# Changes to a nanobody against ribonuclease VapC22

The starting design is a 116-residue nanobody modelled against ribonuclease VapC22 from Rhodobacterales.

Target sequence: MSRYLLDTHAWAFLHLDRSRMPVATLQTLEQADEIFISPISAFEIAQKVRIGKWPEAAPLLTRFAELVGRDGTREATLTAEISLHAGVMDWPHRDPFDRILAATAEVLDLTLVTMDRAFATRSGLRTFW

Starting design: QVQLQESGGGLVQPGGSLRLSCAASGDTSRIIRMGWYRQSPGKQRELVATIKRRGGISHVYSVKGRFTISRENAKNAWYLQMNSLKPEDTGVYYCHARSLDLRSSWGQGTQVTVSS

Co-folded model of the target and the binder:
Amino acid sequence: MSRYLLDTHAWAFLHLDRSRMPVATLQTLEQADEIFISPISAFEIAQKVRIGKWPEAAPLLTRFAELVGRDGTREATLTAEISLHAGVMDWPHRDPFDRILAATAEVLDLTLVTMDRAFATRSGLRTFW
Amino acid sequence: QVQLQESGGGLVQPGGSLRLSCAASGDTSRIIRMGWYRQSPGKQRELVATIKRRGGISHVYSVKGRFTISRENAKNAWYLQMNSLKPEDTGVYYCHARSLDLRSSWGQGTQVTVSS
């Protein structure tokens, strides 16, 4: 069973600018059994829009739940187990959004779809781009 | 591009059966995977079952052993057979198609009500 978790930017590319996603990545996701998005990505988008770092993502703020349902994706559960794992992981990468995404993928046994090479430094995390 | 129309919903008693149908029209050659989702009152839309257009692979999720998904590719149609229905199965059922370029298409939804 092929099961993927989109990172925040990968999910945003699908709605804002699909040309940012490689053809091979799109083709792999087309064949996927399940595609997940984390509620932490909603927080990341909202925060970055609020602080002026990602103004072009503003339309996604009010439509997040609608778009998740409409994309045929599933919202991954963000549990205390995942949050605790993210907080304690022996990984020097400091970004809390990335740590929660990595922890989500590890606990739920998902492959993380991300262009961010920082995730390659997390041993045992499966990534794809 | 791809238009989807559900049928077969309705009111049924607990323990009964319904068969939902989805008919696709438009650019149907681009469809890769078909599915059924449901939205119960007060809950998010959830995946119920999915099937590949080709390759014979299907998955049924939240309804172990009671629902079956099938397809008729020549008719651009797929079906959800729902048996042993329970009140918690009540909701709006949507057919879904995933197409090339990771595009999604949705039907308008069909109401399923399981009540005595």

Numbering is sequential along each chain and follows no antibody scheme. All structures and binding effects here come from computation, not measurement.

The binder's CDR3 lies against the target's helices, with L102 nestled among target L14, L26, L29 and E30. Binder R98 hydrogen-bonds to the backbone of target E30 and A32, while R33 in CDR1 forms a salt bridge with target D33. The framework also takes part: Y37 and W106 meet the target between G69 and G72.

## Variant 1: D101G

Binder D101, in CDR3, hydrogen-bonds through its backbone to target R18 and E30, and its negative charge lies near that of E30. Compared with the starting design, D101G produces tighter predicted binding and becomes the running best.

Glycine keeps those backbone bonds. Binder R103 and S104 gain contact with target R70, and binder Y37 with target R74. Removing the carboxylate probably relieves repulsion and lets the loop settle.

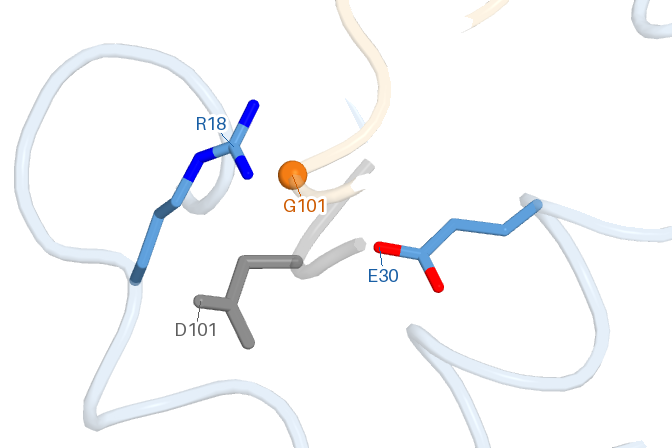
D101G beside target R18 and E30, with the old side chain in gray, the new residue in orange and target residues in blue. The close-ups each come from a single predicted structure, whose polar contacts are dashed; the description keeps to bonds found in a majority of the models.

## Variant 2: S58N and L102K

Binder S58, in CDR2, only grazes target D33, while L102 rests against target L14, L26, L29, E30 and I35. S58N and L102K are evaluated together, and the result is predicted to be a far looser binder than the running best. Neither is kept.

The model finds no reliable placement for this binder. Burying a charge among hydrophobic residues is a likely cause, although this variant cannot separate the two changes.

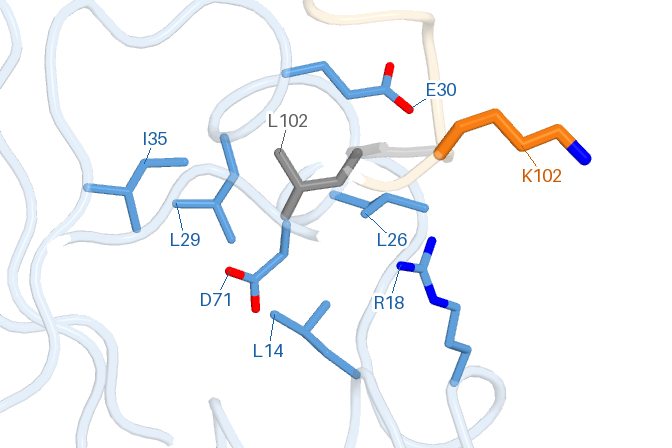
L102K, laid onto the earlier design's pose, among target L14, L26, L29, E30 and I35.

## Variant 3: R53S

Binder R53, in CDR2, has no lasting contact with the target. What R53S does to predicted binding is essentially nothing, so the running best stands.

Serine also stays clear of the target. Nearby, binder R33 trades its salt bridge with target D33 for a bond to that residue's backbone, and binder T50 gains a hydrogen bond to D33. These shifts appear to balance out.

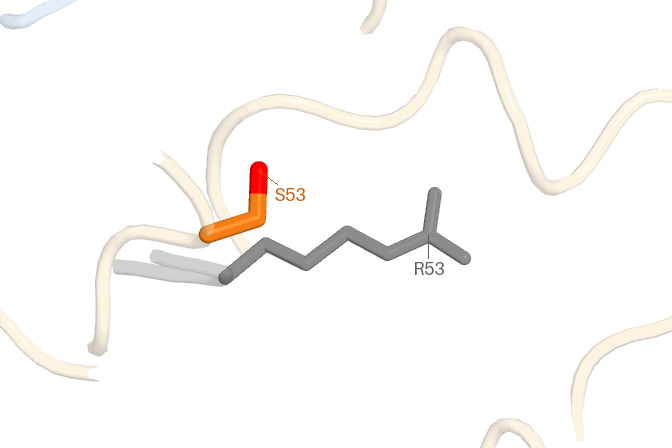
R53S, with no target residue close enough to be drawn.

## Variant 4: S104Q

Binder S104, in CDR3, makes a backbone-to-backbone hydrogen bond with target R70 and also bonds to the backbone of target G72. Compared with the running best, S104Q produces looser computed binding and is dropped.

Glutamine instead lies against target D71 and bonds to its backbone. Binder Y37 and R103 lose their packing against target R74 and R70, respectively. The longer side chain may nudge this edge of the interface out of position.

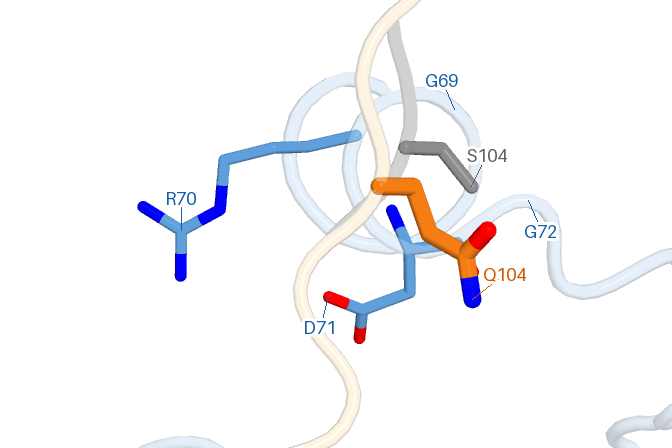
S104Q beside target G69, R70, D71 and G72.

## Variant 5: R33K

Binder R33 bonds to the backbone of target Q31 and A32 and pairs with the charge of target D33. With R33K, the modelled binder holds the target about as tightly as the running best, and arginine stays.

Lysine reproduces these interactions, though binder Y37 loses contact with target R74. Another long, positive side chain seems able to do the same job.

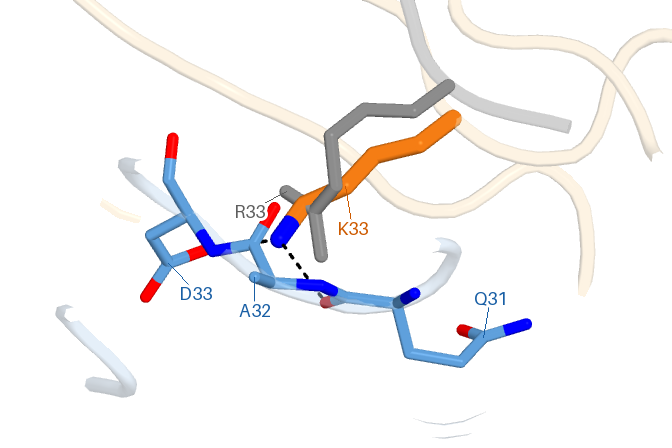
R33K beside target Q31, A32 and D33.

## Variant 6: K52P

Binder K52, in CDR2, just brushes target Q31. K52P does essentially nothing to predicted binding and is not carried forward.

Proline makes no persistent contact. Binder R33 now rests against target Q31, and binder R98 loses its bond to the backbone of target E30. The lysine appears to contribute little in this design.

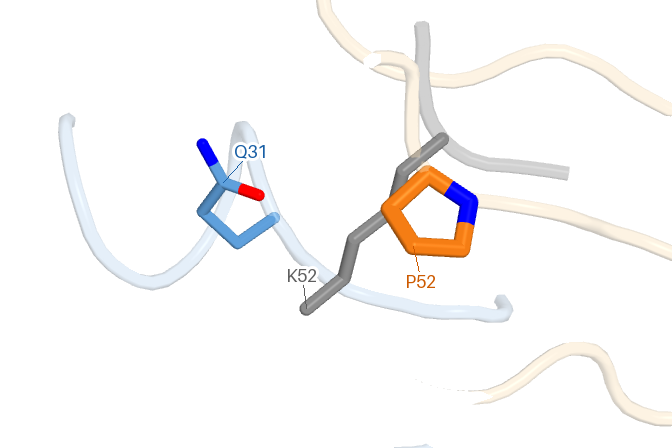
K52P near target Q31.

## Variant 7: R98N

Binder R98, in CDR3, lies along target E30 and bonds to the backbone of target E30 and A32. R98N produces far looser predicted binding than the running best and is discarded.

Asparagine only skims target A32. Binder L102 also loses contact with target I35, and binder S104 its bond to target G72. Asparagine can donate hydrogen bonds, but it is probably too short to reach the backbone oxygens that arginine holds.

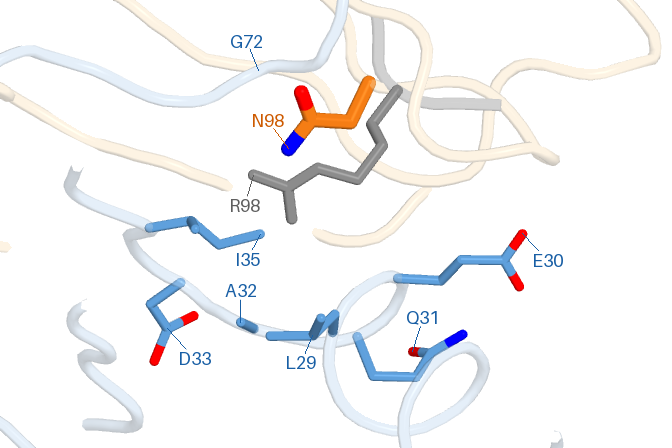
R98N with target L29, E30, A32 and I35 among its neighbors.

## Variant 8: L102R

Binder L102 occupies the patch formed by target L14, L26, L29, E30 and I35. L102R is evaluated alone, and the result is computed to be a much looser binder than the running best. Leucine stays.

No dependable pose emerges. Even with target E30 nearby, the mostly nonpolar patch probably cannot repay the cost of stripping water from a charged group. This strengthens the suspicion about L102K in variant 2.

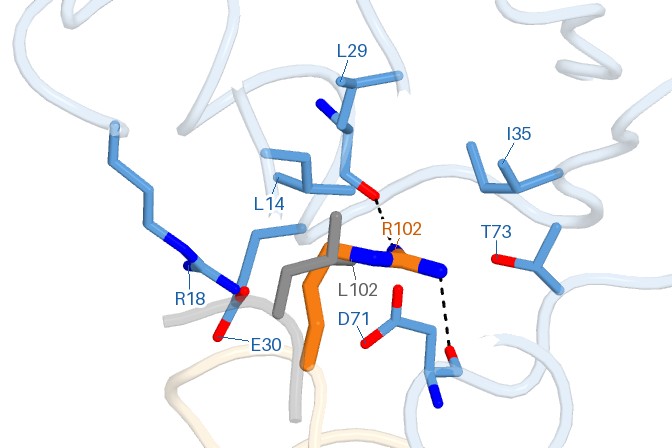
L102R among target L14, R18, L29, E30 and I35.

## Variant 9: T50K

Binder T50, in CDR2, makes only glancing contact with target D33. What T50K does to predicted binding is reduce it sharply, so the running best keeps threonine.

The binder's placement becomes uncertain, leaving no contacts to explain the result. Lysine could in principle pair with the aspartate, but it may be too long for the space.

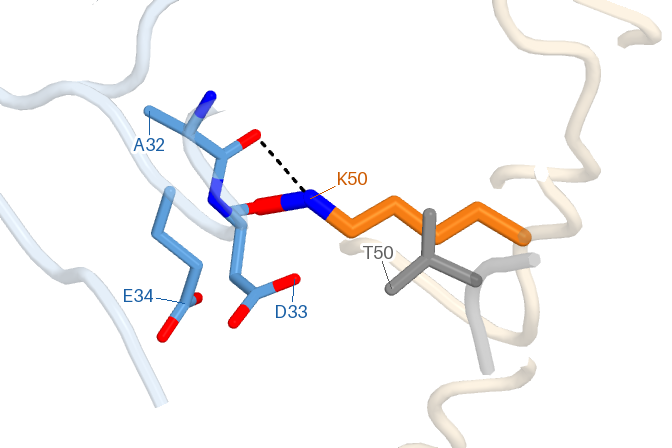
T50K near target A32, D33 and E34.

## Variant 10: R33Q

R33Q removes the binder charge that pairs with target D33, at a position that also bonds to the backbone of target Q31 and A32. It produces predicted binding equivalent to that of the running best and is not adopted.

Glutamine retains only the bond to target A32. Meanwhile, binder L47, T50 and K52 gain contacts with target M1, D33 and Q31, respectively. The salt bridge seems dispensable, perhaps because these neighbors compensate.

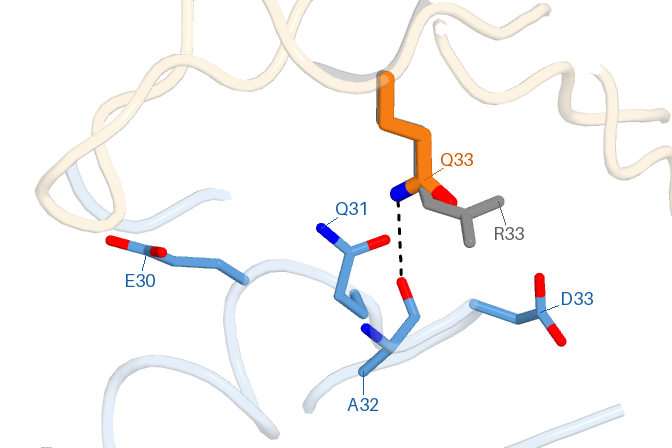
R33Q beside target E30, Q31, A32 and D33.

## Variant 11: H96F and L102Q

In the binder's CDR3, H96 lightly touches target G72, and L102 sits against the target's leucine-rich patch. With H96F and L102Q together, the binder is expected to hold far more loosely than the running best. Both are dropped.

The model cannot settle on a pose. Glutamine is neutral, so polarity alone may be enough to spoil the fit at 102, but H96F could share the blame.

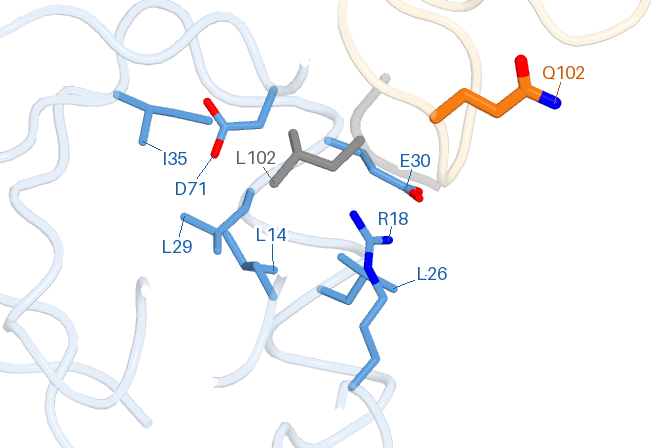
L102Q, laid onto the earlier design's pose, among target L14, L26, L29, E30 and I35.

## Variant 12: L100Y and L102G

Binder L100, also in CDR3, scarcely reaches target E30, whereas L102 contacts target L14, L26, L29, E30 and I35. L100Y with L102G greatly reduces computed binding relative to the running best, and both leucines stay.

There is no trustworthy pose to inspect. Glycine would presumably leave the hydrophobic patch unfilled, though the effect of the larger tyrosine cannot be separated from this.

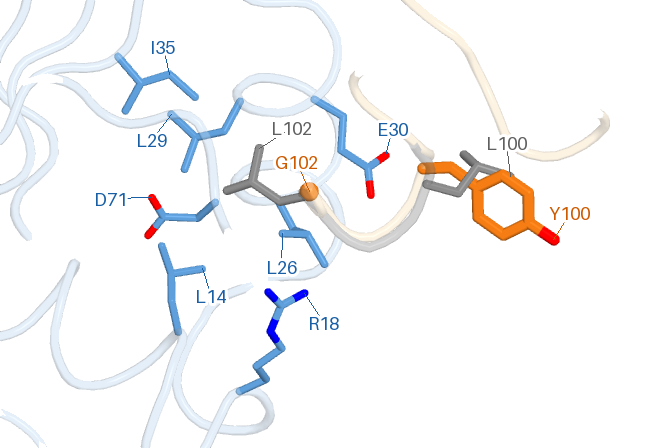
L100Y and L102G, laid onto the earlier design's pose, near target L14, L26, L29, E30 and I35.

## Variant 13: G101I

Binder G101 bonds through its backbone to target R18 and E30. Compared with the running best, G101I produces far looser modelled binding, so glycine remains.

Isoleucine keeps the bond to target R18 but loses the one to E30, and neighboring binder L102 pulls away from target L26 and I35. Glycine is favored over both aspartate and isoleucine, which suggests that this position needs small size or backbone freedom, beyond simply avoiding negative charge.

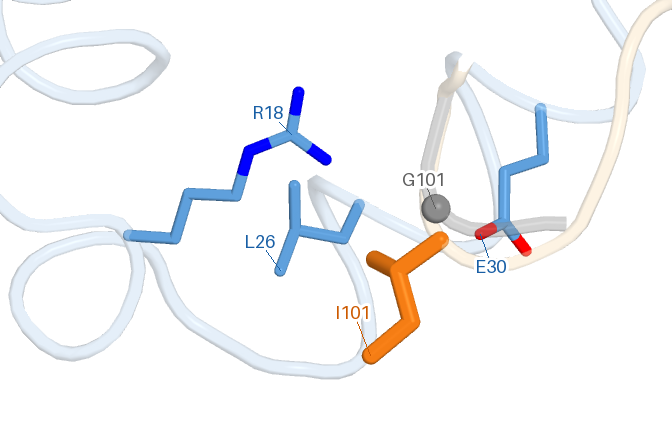
G101I beside target R18, L26 and E30.

## Variant 14: I32A

Binder I32, in CDR1, leans on target E30. The change evaluated is I32A, and the result is predicted to be a tighter binder than the running best. It is carried forward with D101G.

Alanine still touches target E30. Binder T50 gains a hydrogen bond to target D33, and binder L47 meets target M1. Binder R33 gives up its salt bridge and its bond to target Q31, and bonds to the backbone of target D33. The smaller side chain may let this face seat more comfortably, but similar shifts brought no gain in variant 3, so the contacts do not fully explain the result.

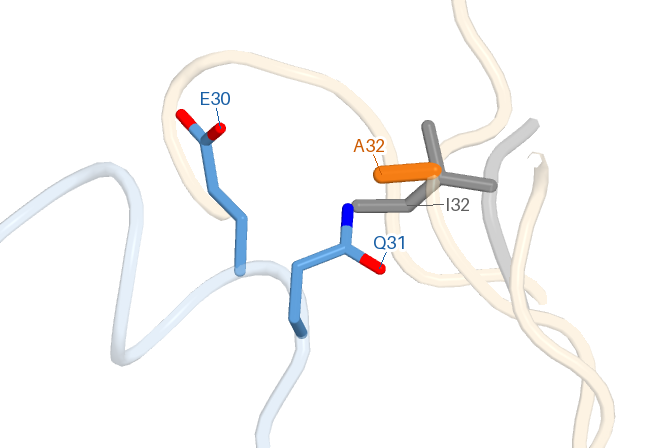
I32A beside target E30 and Q31.

## Variant 15: R53S and S58N

In the running best, binder R53 grazes target Q31, while binder S58 touches target M1 and hydrogen-bonds to target D33. What R53S and S58N together do to predicted binding is improve it, and both enter the running best.

S53 hydrogen-bonds to target Q31. N58 keeps the old serine's contacts and adds packing against target D33. The binder's backbone also gains bonds, from A32 to target Q31 and from L102 to target R18 and E30.

Compact polar side chains seem to suit this surface. Neither change can take sole credit, because R53S was neutral on its own before I32A, and S58N has not been tested alone.

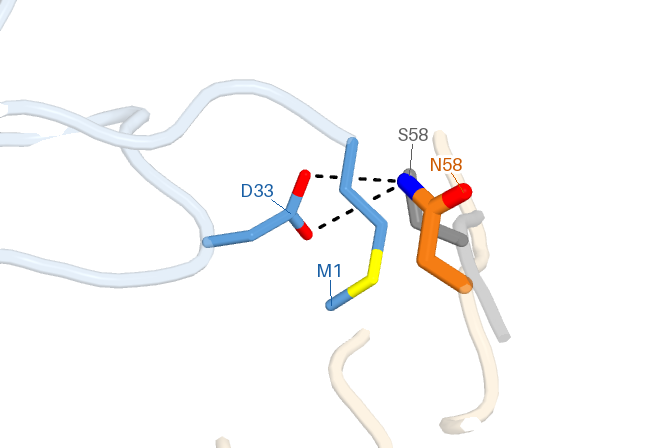
S58N beside target M1 and D33.

## Variant 16: R54D and G56S

In the binder's CDR2, R54 has marginal contact with target Q31, and G56 has no consistent partner. Compared with the running best, R54D with G56S produces equivalent predicted binding, and neither is kept.

Neither new residue engages the target steadily. Binder K52 gains bonds to target S2 and Q31, while binder A32 and L102 lose backbone bonds to target Q31 and R18, respectively. The gains and losses probably offset each other.

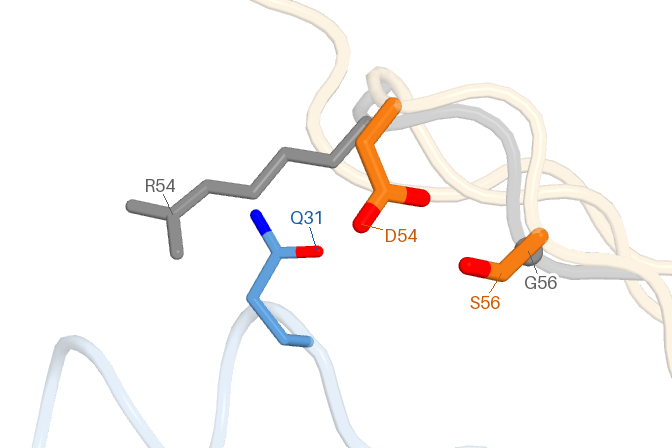
R54D and G56S near target Q31.

## The design with I32A, R53S, S58N and D101G

The overall best is variant 15. It is predicted to bind far more tightly than the starting design, and its interface is modelled with confidence.

Final design: QVQLQESGGGLVQPGGSLRLSCAASGDTSRIARMGWYRQSPGKQRELVATIKSRGGINHVYSVKGRFTISRENAKNAWYLQMNSLKPEDTGVYYCHARSLGLRSSWGQGTQVTVSS

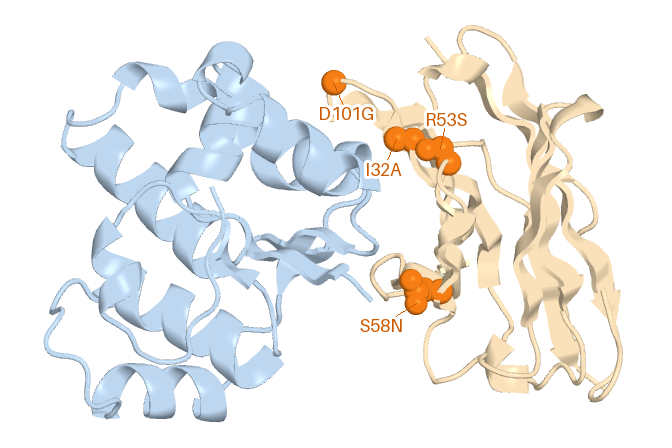
The whole final complex, with the target in pale blue, the binder in pale orange and the side chains that differ from the start as orange spheres.

## What VapC22 wants from a binder

The predictions favor an interface anchored by the binder's CDR3. Leucine at 102 covers the hydrophobic patch around target L14, L26 and L29, and arginine at 98 has the reach to bond to the backbone of target L29 and A32. Glycine suits position 101, beside target R18 and E30, and the small serine is preferred to glutamine at 104. The framework aromatics Y37 and W106 flank this anchor, though neither was varied.

Around target E30 to D33, the predictions favor compact binder side chains: alanine at 32, threonine at 50, and serine at 53 paired with asparagine at 58. Binder position 33 accepts arginine, lysine or glutamine, so hydrogen bonding there appears to matter more than charge.

In the binder, the predictions argue against aspartate or bulk at 101, a shortened side chain at 98 and lysine at 50. They also argue against giving up L102: every variant that replaces it fares far worse, although only arginine was tested alone.